# Editing a minibinder against a bacterial Pleckstrin homology domain

The binder covers a mixed surface on a Pleckstrin homology domain-containing protein from Bacillales: a nonpolar helical patch, an arginine-rich loop, and strands that offer both side chains and backbone groups.

Target sequence: MSRSVEFTKDMLILHLTGLTSVGALRRRVEIPYTEIIQASVSDFKLSMFQFRVGTSIADVREGRFLIDGHWCFISYENHNDVVVLELRDHEFKQVVFQIENPVETERLIAEHRLEYIKNRGMQQ

Starting binder, 65 residues: DKEEVKKEAIKIFYDFLRDLAKIAKEKGIYDEDDDDFDDDAEEYAYAINAVADALNNYLYRIENQ

Structure prediction before any mutation:
């Protein structure tokens, strides 16, 4: 709804729409599969006073947050059961987002990443 | 009661965002085709932070008496 995930041949694209995108001051985050270290589903609580470029009010977090010296992109209205991506070589150390089916999303991320790796190996 | 105040604060904030989005579109700072907002949108980030911080401070006082 306010967030969606698109899988392309070589990357995951997180889309933000409506007021979510306004509050985040960003509409999409592109994440090459090669830059994903780990995908998980967990709680990701962040202080409402965290330094950011975006929105932090009550439990709502949208945008770029400076956490332990690294920029992270966060988009949720509730910090429970969110998708957490650990990244390398990306502008964000982490990308954290709420989505309707987080466990299924995690599975799809792993599946598409594996498919990309297999195709780059140019199977047999 | 505390949860109702929180819901009202969030509603007030989203009403503000809605008005800000209209202004940003009118001024050409927000373009629906861009992946990010214009560089000039940083002033709007400041306004977003200021409004959110004011509401959060109020919520914090309510929760901590």

The binder's first helix lays Tyr14 and Leu17 against target Leu19 and Gly23, and Phe13 against target Thr55 and Ile57. An acidic loop passes target Arg26, Arg27 and Arg28, and the second helix meets target Arg52 through Ala58. All structures and outcomes here are computed, not measured, with each design judged at its predicted interface. Each variant is built on the best design so far, called the reference, and compared with it.

1. Consider aspartate 36 to alanine, which is predicted to improve binding. This binder loop position trades contact with target Arg26 for Arg27. Binder Asp31 and Asp34 gain salt bridges to Arg27, while binder Asp35 exchanges its bridge to target Arg28 for a backbone hydrogen bond with Gly18. The benefit may come from the loop settling differently. This variant becomes the reference.

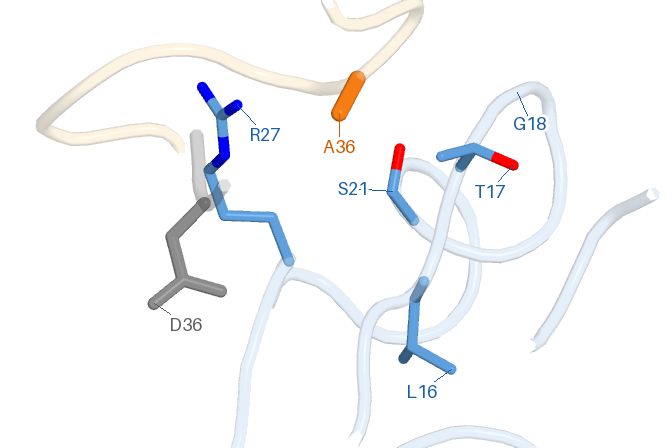
Aspartate 36 (gray) to alanine (orange) near target Gly18, Ser21 and Arg27 (blue), with the old binder laid onto the new pose. Throughout, dashed lines are the polar contacts of just the one model drawn; only those that persist from model to model count as bonds in the text.

2. For glutamate 42 to glutamine with leucine 55 to lysine, the prediction is far worse. In the reference, these second-helix residues form a salt bridge with target Arg64 and a nonpolar contact with target Ile57. The variant has no reliable pose; removing one charge and placing another against a hydrophobic side chain could both contribute.

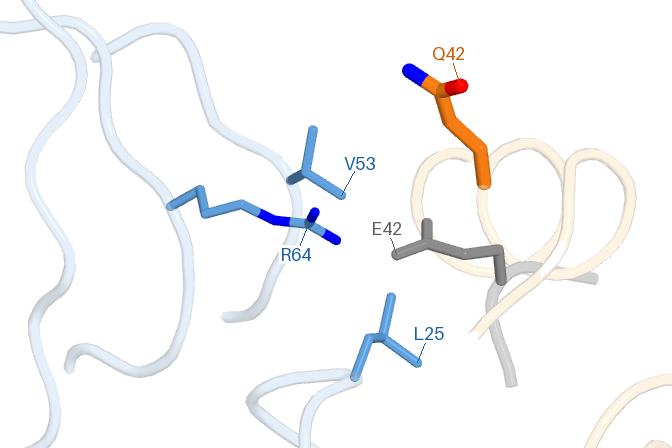
Glutamate 42 to glutamine, with target Leu25, Val53 and Arg64.

3. What isoleucine 10 to leucine does to predicted binding is essentially nothing. This first-helix position keeps its contact with target Ala58 and adds Ile57, suggesting that either isomer fits. The edit is not carried forward.

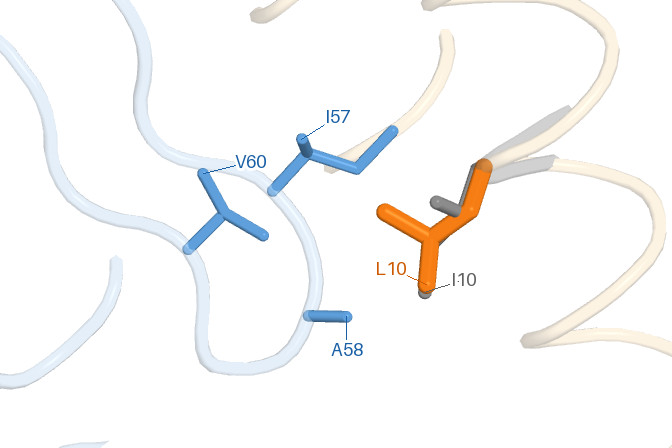
Isoleucine 10 to leucine, with target Ile57, Ala58 and Val60.

4. The variant with leucine 17 to glutamine and asparagine 56 to leucine gives a large predicted affinity loss. Binder Leu17 lies against target Val22 and Gly23, while binder Asn56 touches target Met48 and hydrogen-bonds to the Ser56 backbone. No dependable pose emerges, perhaps because each edit reverses the polarity its site favors.

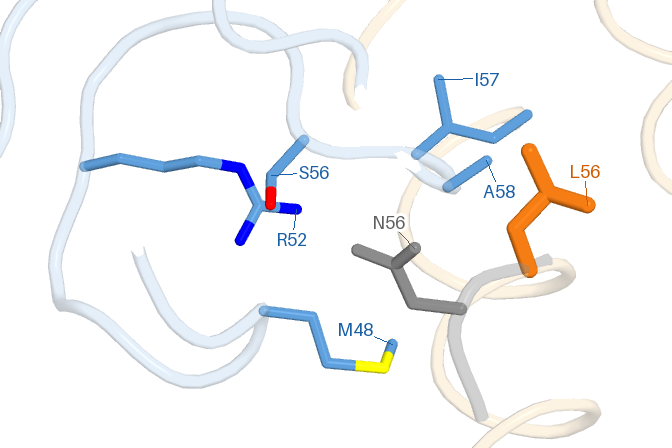
Asparagine 56 to leucine, with target Met48, Ser56 and Ile57.

5. Consider leucine 17 to proline, which is expected to weaken binding greatly. The model cannot place this binder with confidence. Proline lacks the amide hydrogen a helix needs, so it probably distorts the first helix as well as removing leucine's contact with target Val22 and Gly23.

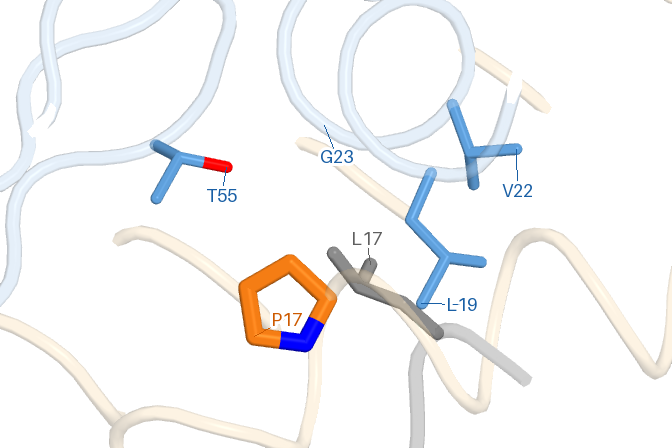
Leucine 17 to proline, laid onto the earlier pose near target Val22 and Gly23.

6. For tyrosine 14 to valine with leucine 17 to tyrosine, the computed verdict is far worse, and the pose is uncertain. Valine may be too short to reach target Leu19 as binder Tyr14 does, while the new ring at 17 may crowd target Val22 and Gly23.

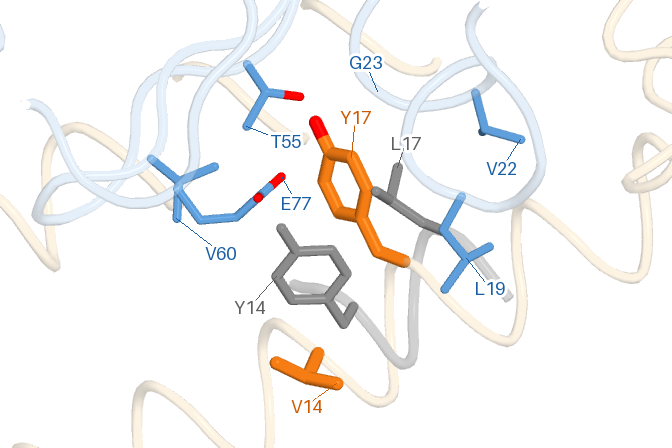
Tyrosine 14 to valine and leucine 17 to tyrosine, laid onto the earlier pose near target Leu19, Val22 and Gly23.

7. What aspartate 35 to tyrosine does to predicted binding is reduce it. The backbone hydrogen bond to target Gly18 disappears, and tyrosine finds no lasting partner. Binder Asp31, Asp34 and Ala36 also lose their hold on target Arg27. New contacts, including a backbone hydrogen bond from binder Glu32 to that arginine, apparently fail to compensate, and the reference stands.

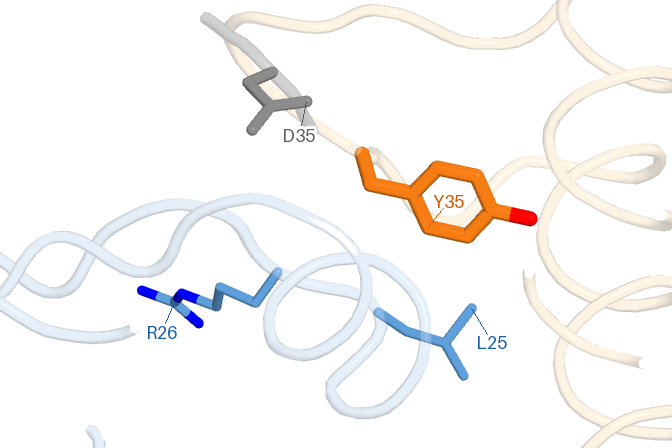
Aspartate 35 to tyrosine near target Leu25 and Arg26, with the old binder laid onto the new pose.

8. Pairing phenylalanine 37 to alanine with alanine 45 to leucine brings a large loss in predicted affinity. Binder Phe37 reaches from the loop to target Ser21, Val22 and Leu25, whereas binder Ala45 only grazes target Leu25 and Val53. With no trustworthy pose, a cavity left by the ring and crowding from the leucine both remain possible causes.

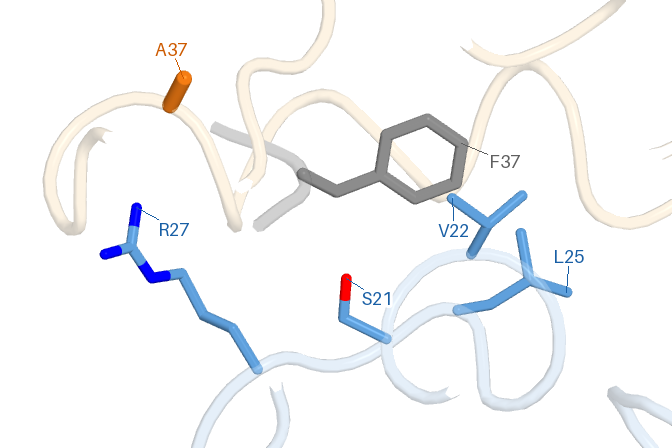
Phenylalanine 37 to alanine, laid onto the earlier pose near target Ser21, Val22 and Leu25.

9. Consider leucine 17 to methionine, aspartate 31 to glutamate and tyrosine 44 to tryptophan, which together sharply worsen modelled binding. The original residues respectively meet target Val22 and Gly23, pair with Arg27, and brush Leu25. Each edit preserves chemical class, yet no credible pose results, suggesting that shape or reach matters at one or more sites.

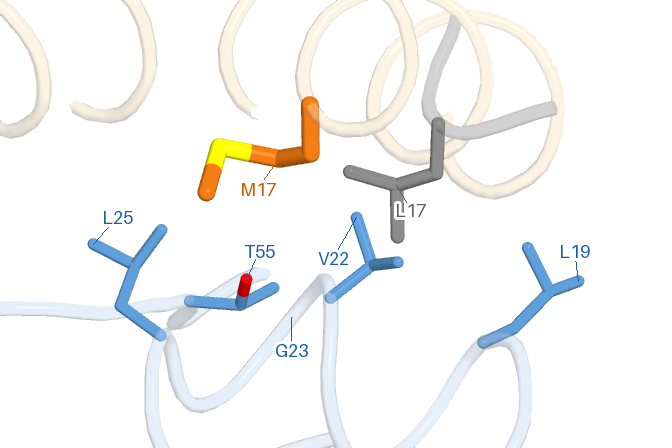
Leucine 17 to methionine, with target Leu19, Val22 and Gly23.

10. For alanine 24 to methionine with asparagine 56 to aspartate, the prediction is better. Methionine reaches from the first helix to target Leu25, where alanine had no stable contact. Binder position 56 moves from target Met48 and the Ser56 backbone to contact Ile57 and hydrogen-bond with the Ala58 backbone. Either change might outweigh the accompanying loss of the loop's salt bridges to target Arg27. Both edits enter the reference.

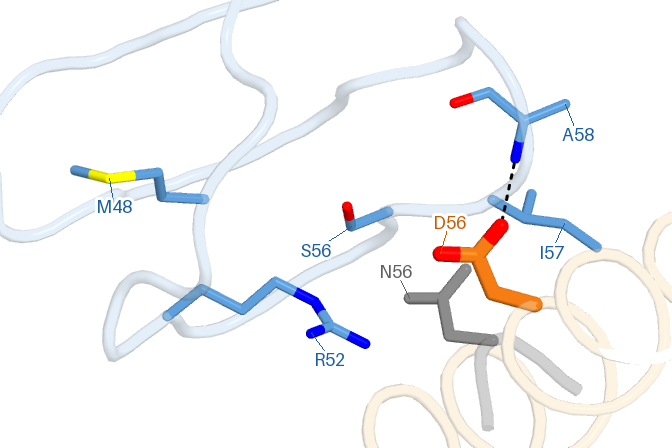
Asparagine 56 to aspartate, with target Met48, Ser56, Ile57 and Ala58.

11. What leucine 20 to tyrosine with alanine 52 to leucine does to expected binding is reduce it severely, leaving the pose unresolved. Binder Leu20 has no consistent target partner, and binder Ala52 lightly meets target Arg52, Ser56 and Ile57. Larger side chains may disturb the binder's fold or hold its second helix off the target strand.

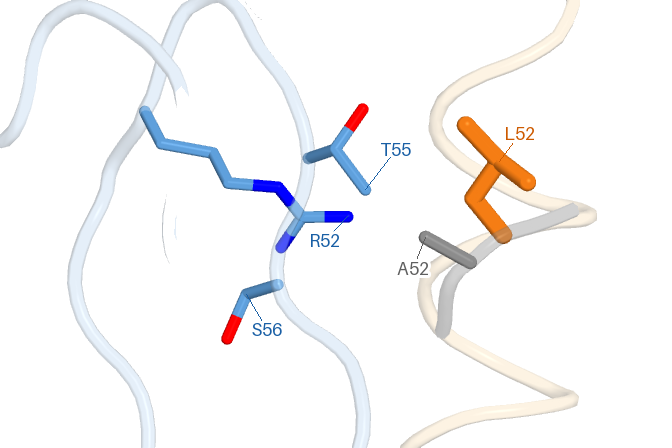
Alanine 52 to leucine, with target Arg52, Thr55 and Ser56.

12. The variant combining tyrosine 14 to leucine, alanine 41 to leucine and isoleucine 48 to tyrosine shows a large predicted affinity loss. Binder Tyr14 rests on target Leu19, while binder Ala41 skims target Leu25 and binder Ile48 fits against target Leu25 and Gly54. Overfilling the space around Leu25 is plausible, but no reliable pose is available to show it.

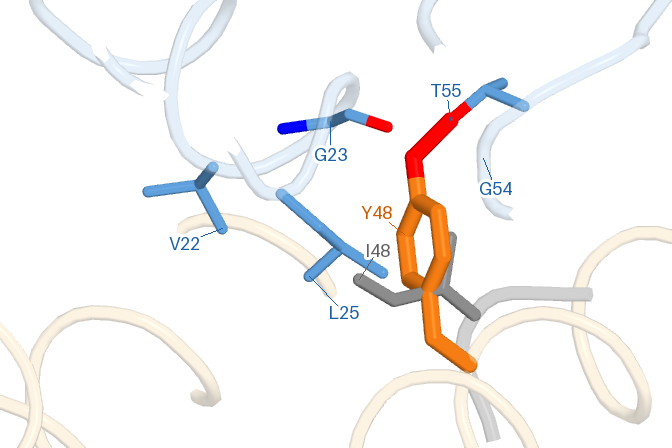
Isoleucine 48 to tyrosine, with target Leu25, Gly54 and Thr55.

13. Consider isoleucine 10 to tyrosine with aspartate 56 to isoleucine, which makes computed binding far worse and the placement uncertain. Isoleucine's side chain cannot reproduce aspartate's hydrogen bond to the target Ala58 backbone. Tyrosine may also be too bulky where binder Ile10 just reaches target Ile57 and Ala58.

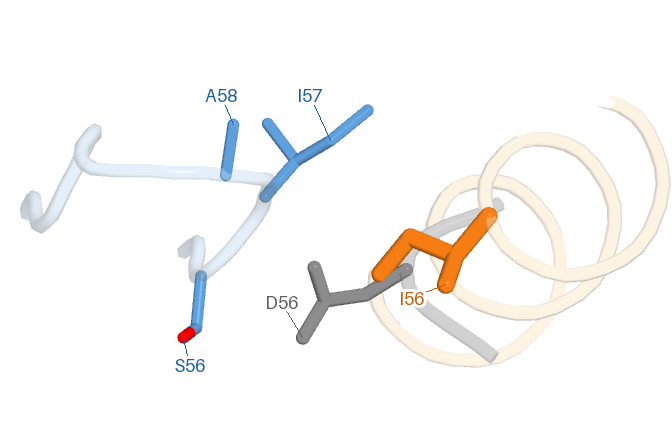
Aspartate 56 to isoleucine, with target Ser56, Ile57 and Ala58.

14. For alanine 36 to glutamate, glutamate 42 to aspartate and isoleucine 48 to valine, the computed verdict is better. Where alanine only brushed target Arg27, glutamate forms a salt bridge with Arg28, despite the nearby negative charge of target Glu30. The shorter binder Asp42 retains the bridge to target Arg64, and binder Val48 still meets target Leu25 and Gly54. The new charge pair is a plausible cause, though no edit is tested alone. All three join the reference.

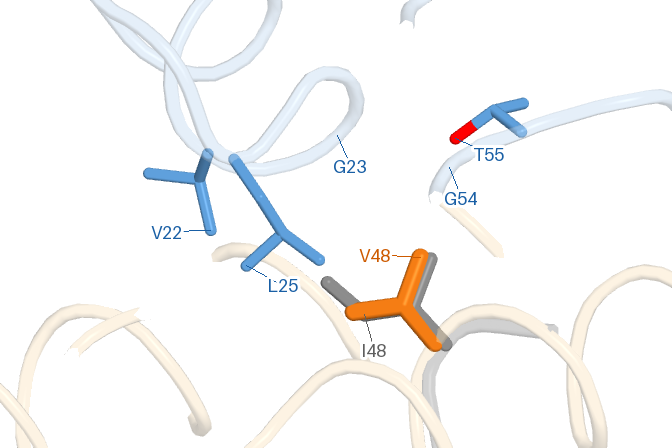
Isoleucine 48 to valine, with target Leu25, Gly54 and Thr55.

15. What aspartate 33 to glutamate, aspartate 40 to glutamate and asparagine 49 to aspartate do to predicted binding is reduce it greatly. Binder positions 33 and 40 have no persistent target contact before or after. Binder Asn49 hydrogen-bonds to the backbones of target Arg52 and Gly54; aspartate keeps the Gly54 bond but trades the other for a salt bridge with Arg52. Losing asparagine's hydrogen-bond donor may matter, although the contacts do not clearly explain so large a drop.

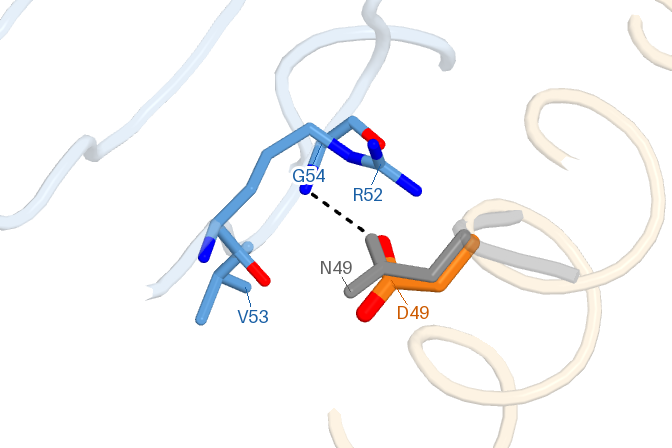
Asparagine 49 to aspartate, with target Arg52, Val53 and Gly54.

16. Combining asparagine 49 to aspartate with aspartate 56 to proline yields a large predicted affinity loss and no convincing pose. Both original residues hydrogen-bond to the target backbone. Proline cannot keep the side-chain bond to target Ala58 and may bend the second helix, adding to any cost at binder position 49.

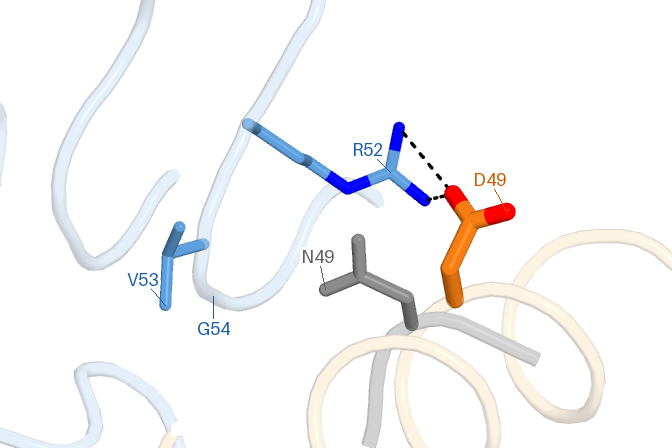
Asparagine 49 to aspartate, beside target Arg52, Val53 and Gly54.

17. Consider isoleucine 10 to leucine, phenylalanine 13 to alanine and asparagine 49 to glutamine, which together are predicted to bind far worse, with no settled pose. The first edit is neutral in variant 3, so suspicion falls on the others. Alanine removes the ring covering target Thr55 and Ile57, and glutamine may overreach the backbone of target Arg52 and Gly54.

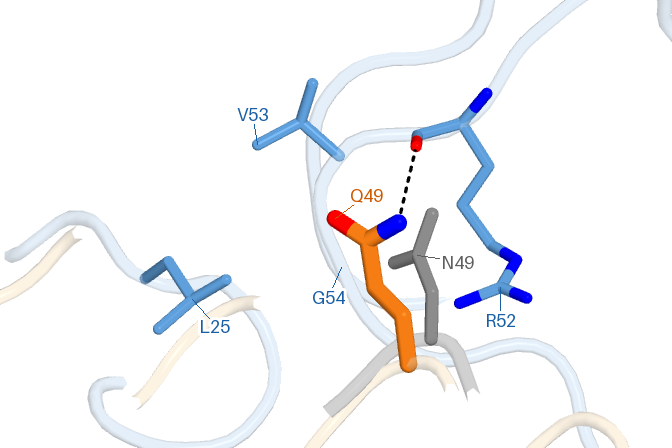
Asparagine 49 to glutamine, with target Leu25, Arg52 and Gly54.

The best design is variant 14, which has a confidently modelled interface and is predicted to bind far better than the start. It differs from the starting binder by Met24, Glu36, Asp42, Val48 and Asp56.

Final sequence: DKEEVKKEAIKIFYDFLRDLAKIMKEKGIYDEDDDEFDDDADEYAYAVNAVADALDNYLYRIENQ

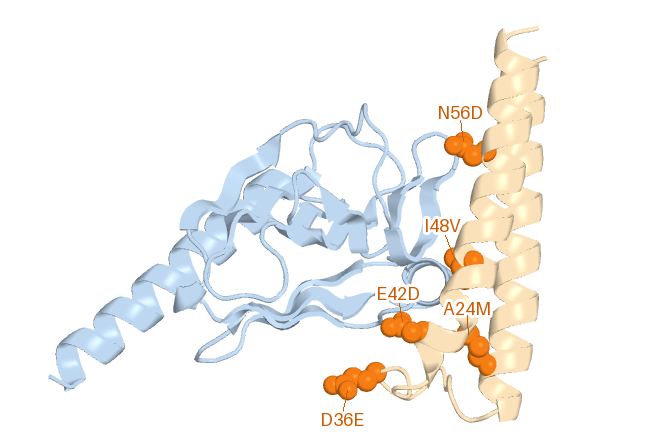
The final complex, with the target pale blue, the binder pale orange and side chains that differ from the start as orange spheres.

Against this target, the predictions favor closely fitted hydrophobic side chains in two areas. Binder Tyr14, Leu17, Phe37 and Val48 cover the patch from target Leu19 to Leu25, while binder Phe13 and Leu55 cover target Ile57. Around them, acids at binder positions 35 and 36 pair with target Arg28, at 42 with Arg64, and at 53 with Arg52. Short polar side chains, asparagine at binder position 49 and aspartate at 56, suit the target's exposed strand backbone.

The predictions disfavor proline in the contacting helices and tyrosine at binder position 35. Combined edits also argue, less directly, against removing the interface rings, replacing Leu17, enlarging binder positions 45, 48 or 52, and making position 56 nonpolar. An added salt bridge does not assure a predicted gain, particularly when it displaces a hydrogen bond to the target backbone.